Mutating a minibinder against a bacterial cupredoxin domain

The target, a cupredoxin domain-containing protein from a Bdellovibrionales bacterium: MTKSHFILFLLNLLIFATSLEASQYSLETKNGYFFPEVIEIPANEKVILLVKNTGSEAEEFESLELNREKIVLPGKTIKVKLGPLKPGEYSFFGEFHPNTANGKILVK

The starting binder, 83 residues long: QETEEERKERKKKMITHVVYMAFRAVGREPDKEANALVERMLKDPELSRKVMVQLLTFLARNYGYTVPSYLHKGDGGDDDQIQ

A model of the two together, with the target as the first chain:
Amino acid sequence: MTKSHFILFLLNLLIFATSLEASQYSLETKNGYFFPEVIEIPANEKVILLVKNTGSEAEEFESLELNREKIVLPGKTIKVKLGPLKPGEYSFFGEFHPNTANGKILVK
Amino acid sequence: QETEEERKERKKKMITHVVYMAFRAVGREPDKEANALVERMLKDPELSRKVMVQLLTFLARNYGYTVPSYLHKGDGGDDDQIQ
Repeated sequence: MTKSHFILFLLNLLIFATSLEASQYSLETKNGYFFPEVIEIPANEKVILLVKNTGSEAEEFESLELNREKIVLPGKTIKVKLGPLKPGEYSFFGEFHPNTANGKILVK
Repeated sequence: QETEEERKERKKKMITHVVYMAFRAVGREPDKEANALVERMLKDPELSRKVMVQLLTFLARNYGYTVPSYLHKGDGGDDDQIQ
């Protein structure tokens, strides 16, 4: 392996490593519900929560404990950046359907 | 950390923005009727919820509306179009 190929290989490894900075977890909202109702994520690291609205109405991902509130429109996916979080349970809800759109993030 | 006053003001801005966008979407400049609707929604959380769902759904379906990031709370990133 020439010096040029070695440097290119190292640069590719570095680029690849930086693209894996945060784990992604998926959450779906549909018809005033969240799926799953309980999501488990690791403590003490950054996480990206992908919230996809597969329903026909607007919804919201809201959590007072996580200091987050974002609207997710029908057919769209939003990114919610979380953590690093200490272990615990963090509630979330959708304000547009407060009786049904409820869930928890379990951080271990 | 957002205070209660800051949260109420942000919610008012969101409601006002969505109502105003809905008026303009149907070719009508927001006037005292738009402001009266906003005031009713601020006083009645259940009405606000139902109207917001209808207006946001309408705007999204018919006008390609997306919510401005400054109206959201937290480090939520972009609403990337992941179809």

The site combined an acidic patch (target Glu62, Glu69 and Glu95) with a largely nonpolar surface (target Ala58, Ile71, Leu73 and Phe96). In the starting model, the binder's first helix met the acids with Arg7, Arg10 and Lys11, while its third helix covered the nonpolar surface with Met52, Val53 and Leu56. Its long C-terminal tail ran along the target strand carrying Glu69 to Ile71.

All structures and binding effects here are computed estimates that only experiments could confirm. Each round mutated the binder and compared the result with the parent, the best design up to then.

Round 1 made V53P, and the variant ranked higher. In the binder's third helix, valine had touched target Glu57 and Phe96. Proline kept Phe96 and exchanged Glu57 for Ala58, while binder Thr57 gained contact with target Pro74 and binder Ile82 left target Thr77. Proline usually strains a helix, but its compact ring may have seated this one better on the nonpolar surface. This became the parent.

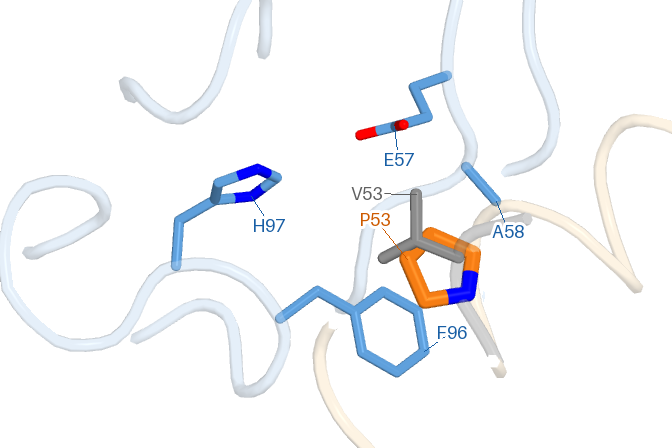
V53P near target Glu57, Ala58 and Phe96, with the old side chain gray, the new one orange and target residues blue. Each close-up shows one of several predicted models, with close polar atoms joined by dashes; a bond that most other predictions lack is treated as absent in the text.

Round 2 combined R10M, H72Q and G74W, and ranked far lower, with no reliable binding pose. In the parent, binder Arg10 formed a salt bridge with target Glu69, His72 hydrogen-bonded to the backbone of target Ile71, and Gly74 only grazed the target. Lost charge or added bulk could have been responsible, but the mutations could not be separated.

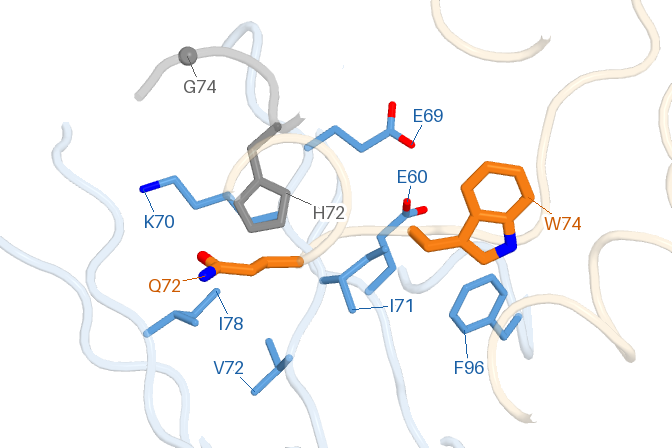
H72Q and G74W overlaid on the parent's pose, near target Glu69, Lys70 and Ile71.

In round 3, K73A left the ranking about where it was. This tail lysine had lain against target Asn67, Arg68 and Glu69. Alanine kept only Glu69, including the hydrogen bond between the two backbones. That bond needs no particular side chain, which may explain why the lysine was dispensable. The parent was retained.

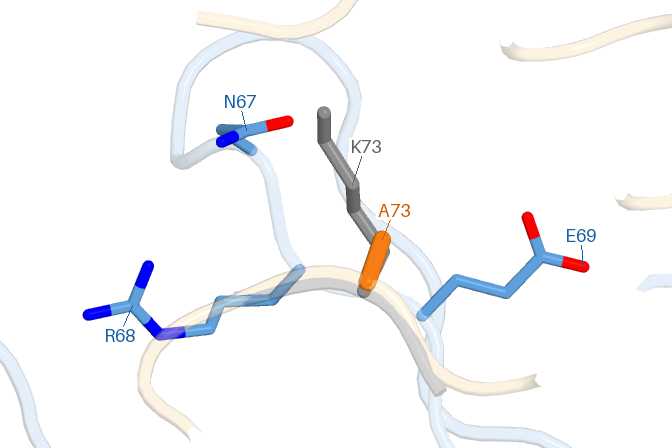
K73A beside target Asn67, Arg68 and Glu69.

K11Y, L56M and D75N together ranked far lower in round 4, and the binder could not be placed with confidence. Its Lys11 had paired with target Glu62, Glu69 and Glu95, Leu56 had sat centrally on the nonpolar surface, and Asp75 had paired with target Lys70. Tyrosine cannot balance a cluster of acids, though any of these changes might have contributed.

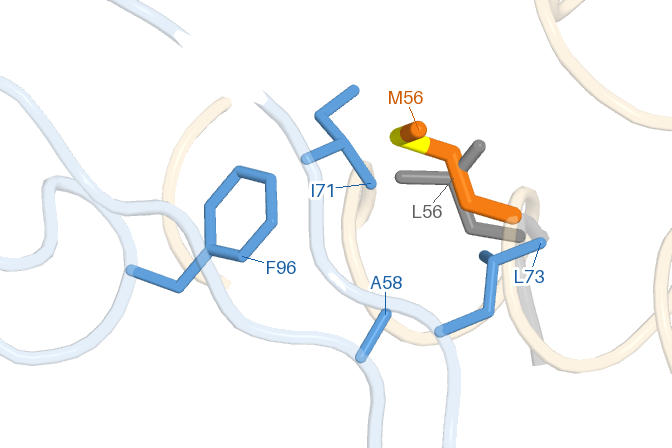
L56M overlaid on the parent's pose, among target Ala58, Ile71, Leu73 and Phe96.

Round 5 tried K11F, D79M and Q81N, which also ranked far lower and gave no dependable pose. Binder Asp79 and Gln81 had little contact to lose in the parent. Suspicion therefore fell on replacing Lys11 with an uncharged ring among the glutamates, although that mutation was not tested alone.

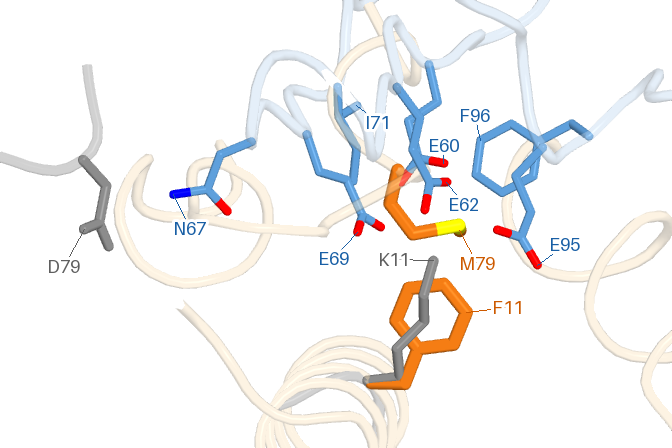
K11F and D79M overlaid on the parent's pose, with target Glu62, Glu69 and Glu95.

Round 6 introduced P53F, T57W and H72F. The design ranked far lower, and its placement was uncertain. Binder Pro53 and Thr57 had fitted closely against target Ala58, where large rings may not have had room. Phenylalanine at 72 also lacked histidine's side-chain hydrogen-bonding groups.

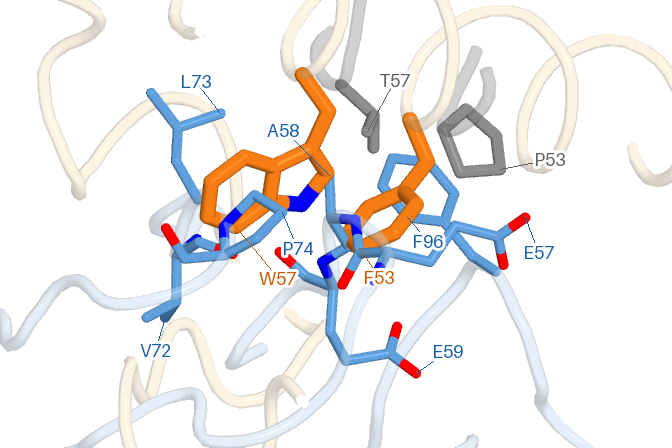
T57W and P53F overlaid on the parent's pose, near target Ala58, Pro74 and Phe96.

T57Y, alone in round 7, ranked far lower. Binder Thr57 had hydrogen-bonded to the backbone of target Ala58 and rested against Pro74, whereas the tyrosine variant found no trustworthy pose. Tyrosine has a hydroxyl too, but carries it at the end of a long ring, probably too far out to serve the same purpose.

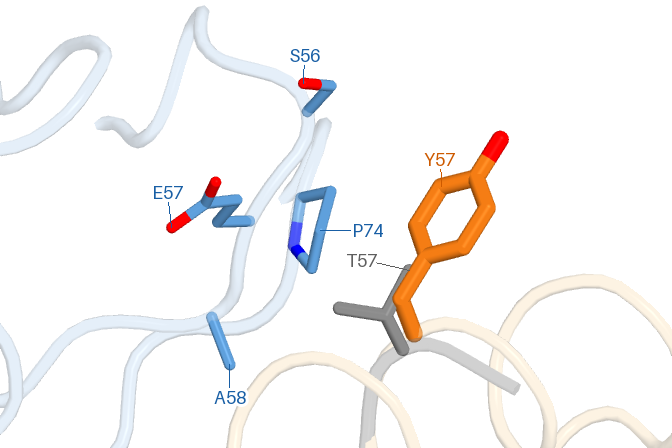
T57Y near target Ser56, Glu57, Ala58 and Pro74.

Round 8 made P53S and ranked lower. Serine still touched target Phe96 but lost Ala58, and new contacts from binder Gln81 and Ile82 did not make up the difference. Since proline had outranked both valine and serine, its particular shape or backbone constraint seemed to matter more than small size alone.

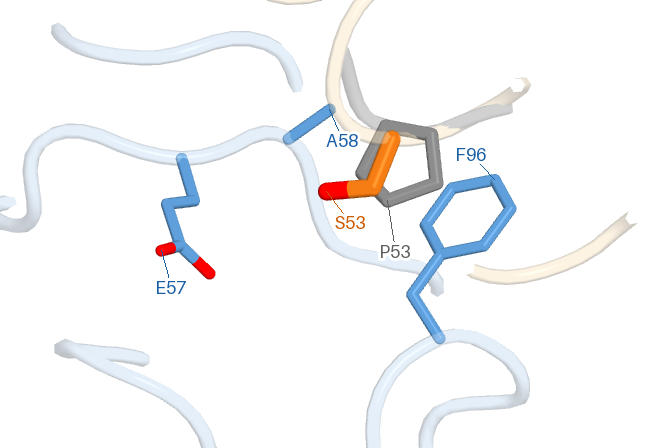
P53S beside target Glu57, Ala58 and Phe96.

With Q81L in round 9, the ranking hardly moved. The binder's glutamine had only brushed target Lys46. Leucine settled against target Ile78, and neighbouring binder Ile82 gained a backbone hydrogen bond with target Thr77. These extra contacts at the tail's tip brought no predicted benefit, so the parent stayed.

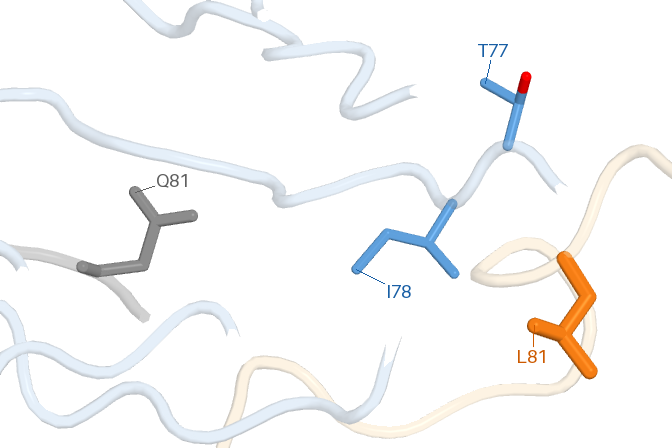
Q81L near target Thr77 and Ile78, with the old binder overlaid on the new pose.

Round 10 tested K11R, which ranked level with the parent and was not kept. Arginine preserved the salt bridges to target Glu62 and Glu69 and gave up Glu95, which binder Arg49 picked up. Set beside the aromatic substitutions, this suggested that positive charge was what mattered at 11.

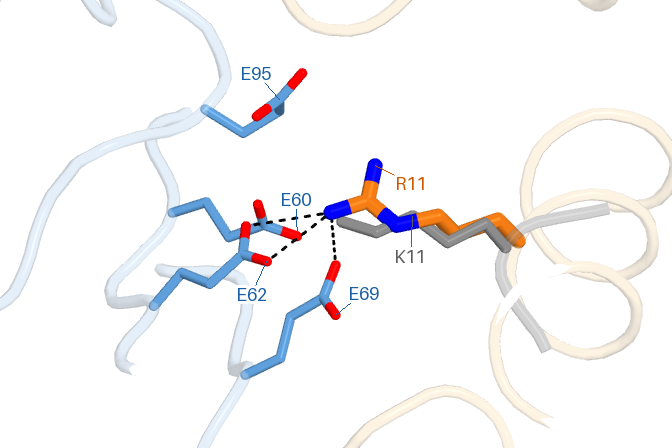
K11R among target Glu60, Glu62, Glu69 and Glu95.

R10Q ranked lower in round 11. The salt bridge from binder Arg10 to target Glu69 gave way to a glancing contact, and gains by binder Val67 and Gln81 did not compensate. Glutamine is long and polar but neutral, so the charge itself probably mattered here.

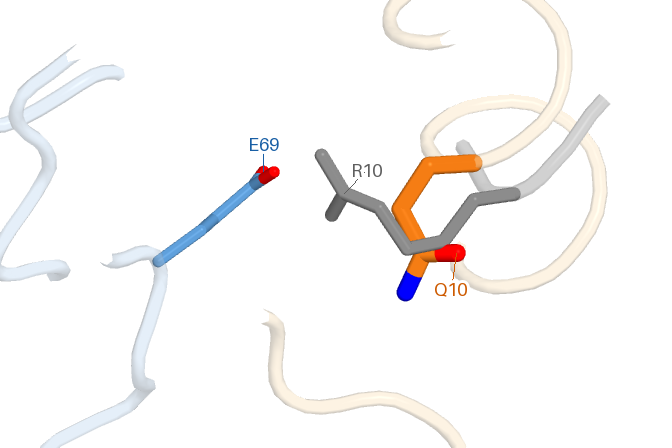
R10Q beside target Glu69.

Round 12 brought together N35D, Y63P and K73A, and ranked higher. Binder position 35, in the second helix, made no lasting target contact before or after. Pro63, in the loop following the third helix, just reached target Lys76, and Ala73 kept its backbone bond to target Glu69. Elsewhere, binder Gln1, Tyr65 and Gln81 gained contacts with target Asn67, Leu73 and Lys76 respectively, while Arg61 lost its bond to target Ser56.

K73A alone had been neutral, so the gain presumably involved another mutation or the combination. Proline may have stiffened the loop, but the contacts did not settle this. All three mutations passed into the new parent.

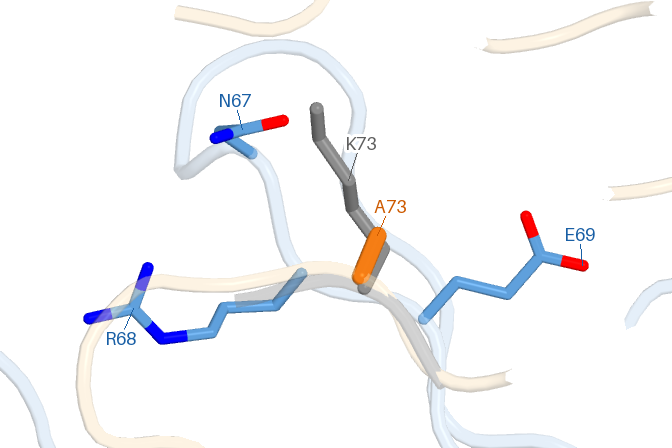
K73A beside target Asn67, Arg68 and Glu69.

R10N, D75W and I82M ranked far lower in round 13. Binder Asn10 lost the salt bridge to target Glu69, Met82 lost the backbone bond to target Thr77, and Trp75 leaned on target Arg68, which aspartate had only skimmed. Binder Arg7 also parted from target Glu62, and His72 lost its bond to target Ile71. The drop was consistent with R10Q, but could not be assigned to position 10 alone.

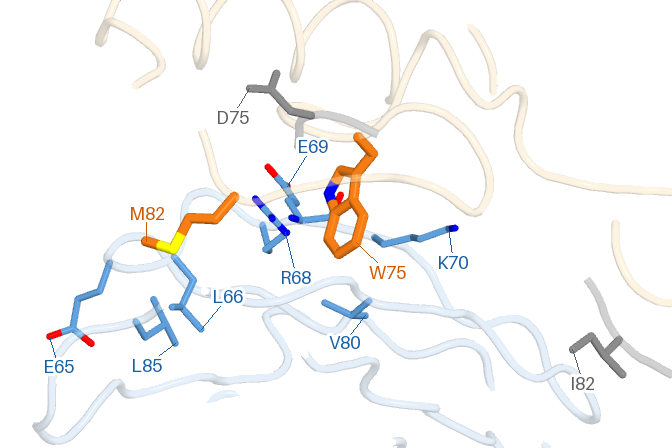
I82M and D75W near target Leu66, Arg68 and Lys70, with the old binder overlaid on the new pose.

Round 14 combined K11Y, T57S and A60Q and ranked far lower, without a credible pose. Besides removing the charge at binder position 11 again, it trimmed Thr57 and put a longer polar chain where Ala60 had met target Leu73. Each was a plausible cost.

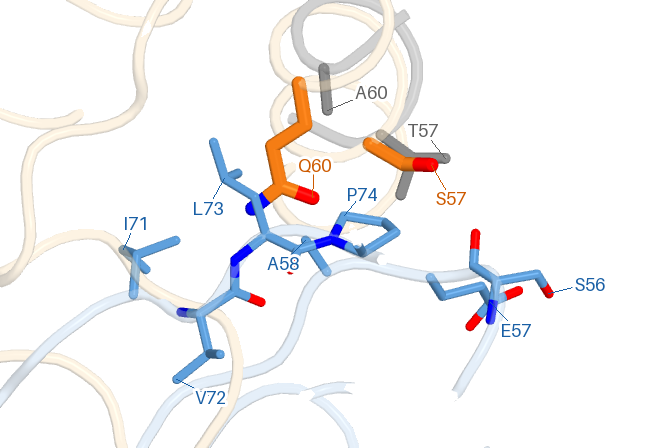
T57S and A60Q overlaid on the parent's pose, near target Ala58, Leu73 and Pro74.

In round 15, D79W ranked about the same. Binder Asp79 had scarcely reached target Lys70, while tryptophan spread over target Ala22, Lys46, Val47, Ile48, Lys81 and Leu82. The pose shifted, however, and binder Ile82 lost its backbone bond to target Thr77. The new contacts may merely have replaced old ones, and the mutation was dropped.

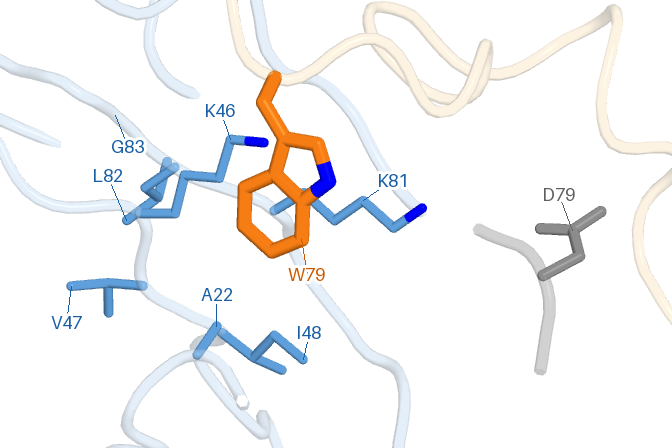
D79W near target Ala22, Lys46, Ile48 and Leu82, with the old binder overlaid on the new pose.

M21Q made no real difference to the ranking in round 16. Neither methionine nor glutamine at this spot in the binder's first helix kept contact with the target, which fitted the result. The parent was unchanged.

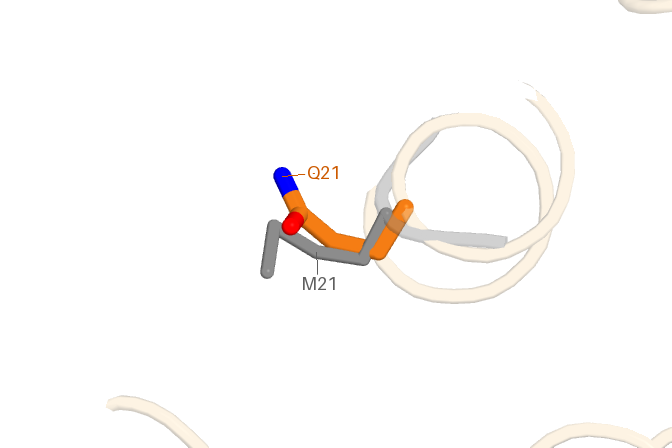
M21Q, with no target residue close enough to draw.

Round 17 made T57S, D75W and I82F, and ranked lower. Binder Ser57 kept the hydrogen bond to target Ala58 but lost Pro74, as expected without threonine's methyl group. Trp75 found no stable partner, and Phe82 left target Thr77 for Lys81. Binder His72 lost its bond to target Ile71, as in the other D75W variant, though neither variant isolated the cause.

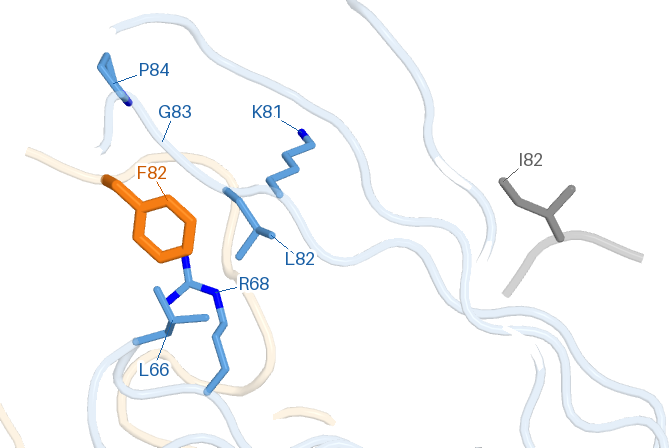
I82F near target Lys81, Leu82 and Pro84, with the old binder overlaid on the new pose.

E46A, in round 18, ranked alongside the parent and was not carried forward. This position in the binder's third helix had no persistent target contact with either side chain, and only peripheral contacts changed elsewhere.

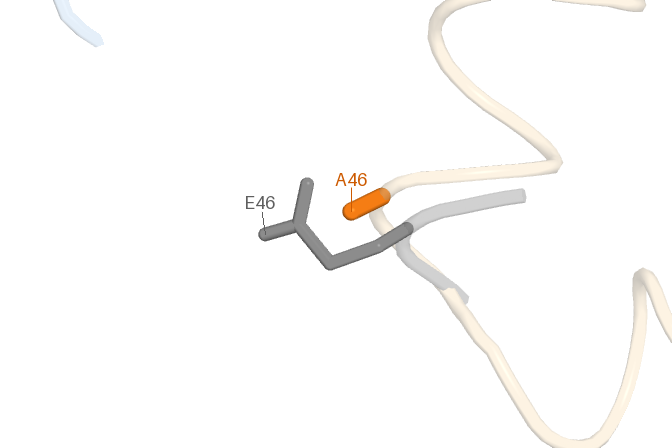
E46A, with no target residue near enough to show.

Round 19 tried R24I, and the ranking was essentially unchanged, so the parent stood. Unlike Arg7 and Arg10 on the same binder helix, Arg24 had no steady partner on the target, nor did isoleucine. Positive charge apparently counted only where it met the acids.

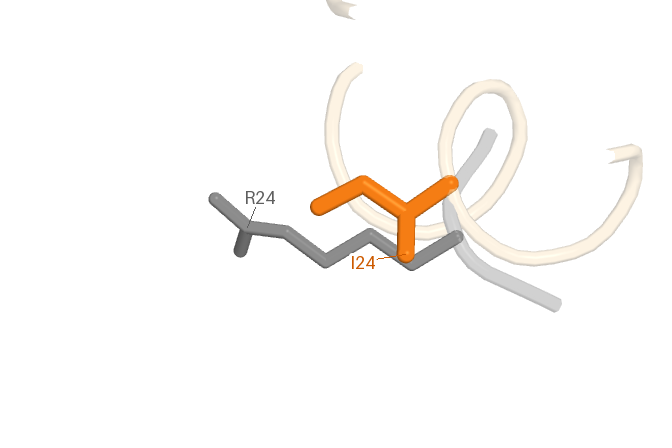
R24I, with no target residue within drawing range.

The best design was the one from round 12, carrying N35D, V53P, Y63P and K73A. It ranked far higher than the start, with a confidently predicted interface.

Its sequence: QETEEERKERKKKMITHVVYMAFRAVGREPDKEADALVERMLKDPELSRKVMPQLLTFLARNPGYTVPSYLHAGDGGDDDQIQ

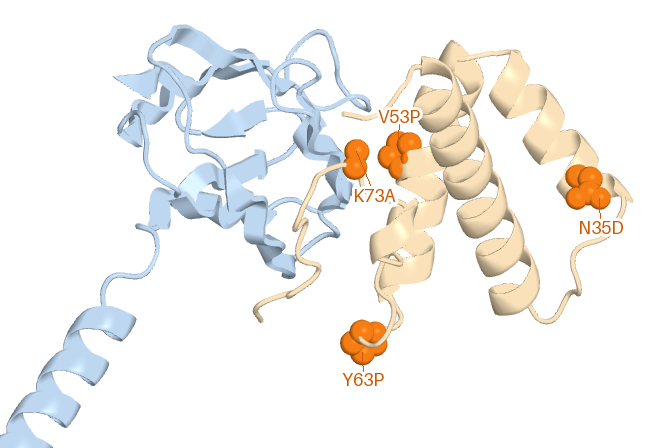
The final complex, with the target pale blue, the binder pale orange and side chains that differ from the start as orange spheres.

For this target, the predictions favored positive side chains at binder positions 7, 10 and 11, facing target Glu62, Glu69 and Glu95. Arginine outranked glutamine at 10, and either lysine or arginine served at 11. Every variant that removed the charge at 10 or 11 ranked lower, though most carried other mutations too.

On the nonpolar surface, they favored a close fit from the binder's third helix: Arg49, Met52 and Pro53 against target Phe96, Leu56 in the middle, and a small Ala60 against target Leu73. Of these, only position 53 was tested alone, and proline did best. Position 57 appeared to need a short hydroxyl-bearing side chain like threonine to reach the backbone of target Ala58, and aromatic rings there were the clearest thing to avoid.

In the binder's tail, the models favored keeping the hydrogen bonds from His72 and the backbone of residue 73 to target Ile71 and Glu69, with alanine sufficient at 73. Adding hydrophobic contacts at binder 79 or 81, or changing the non-contacting positions 21, 24 and 46, gave no predicted gain in binding.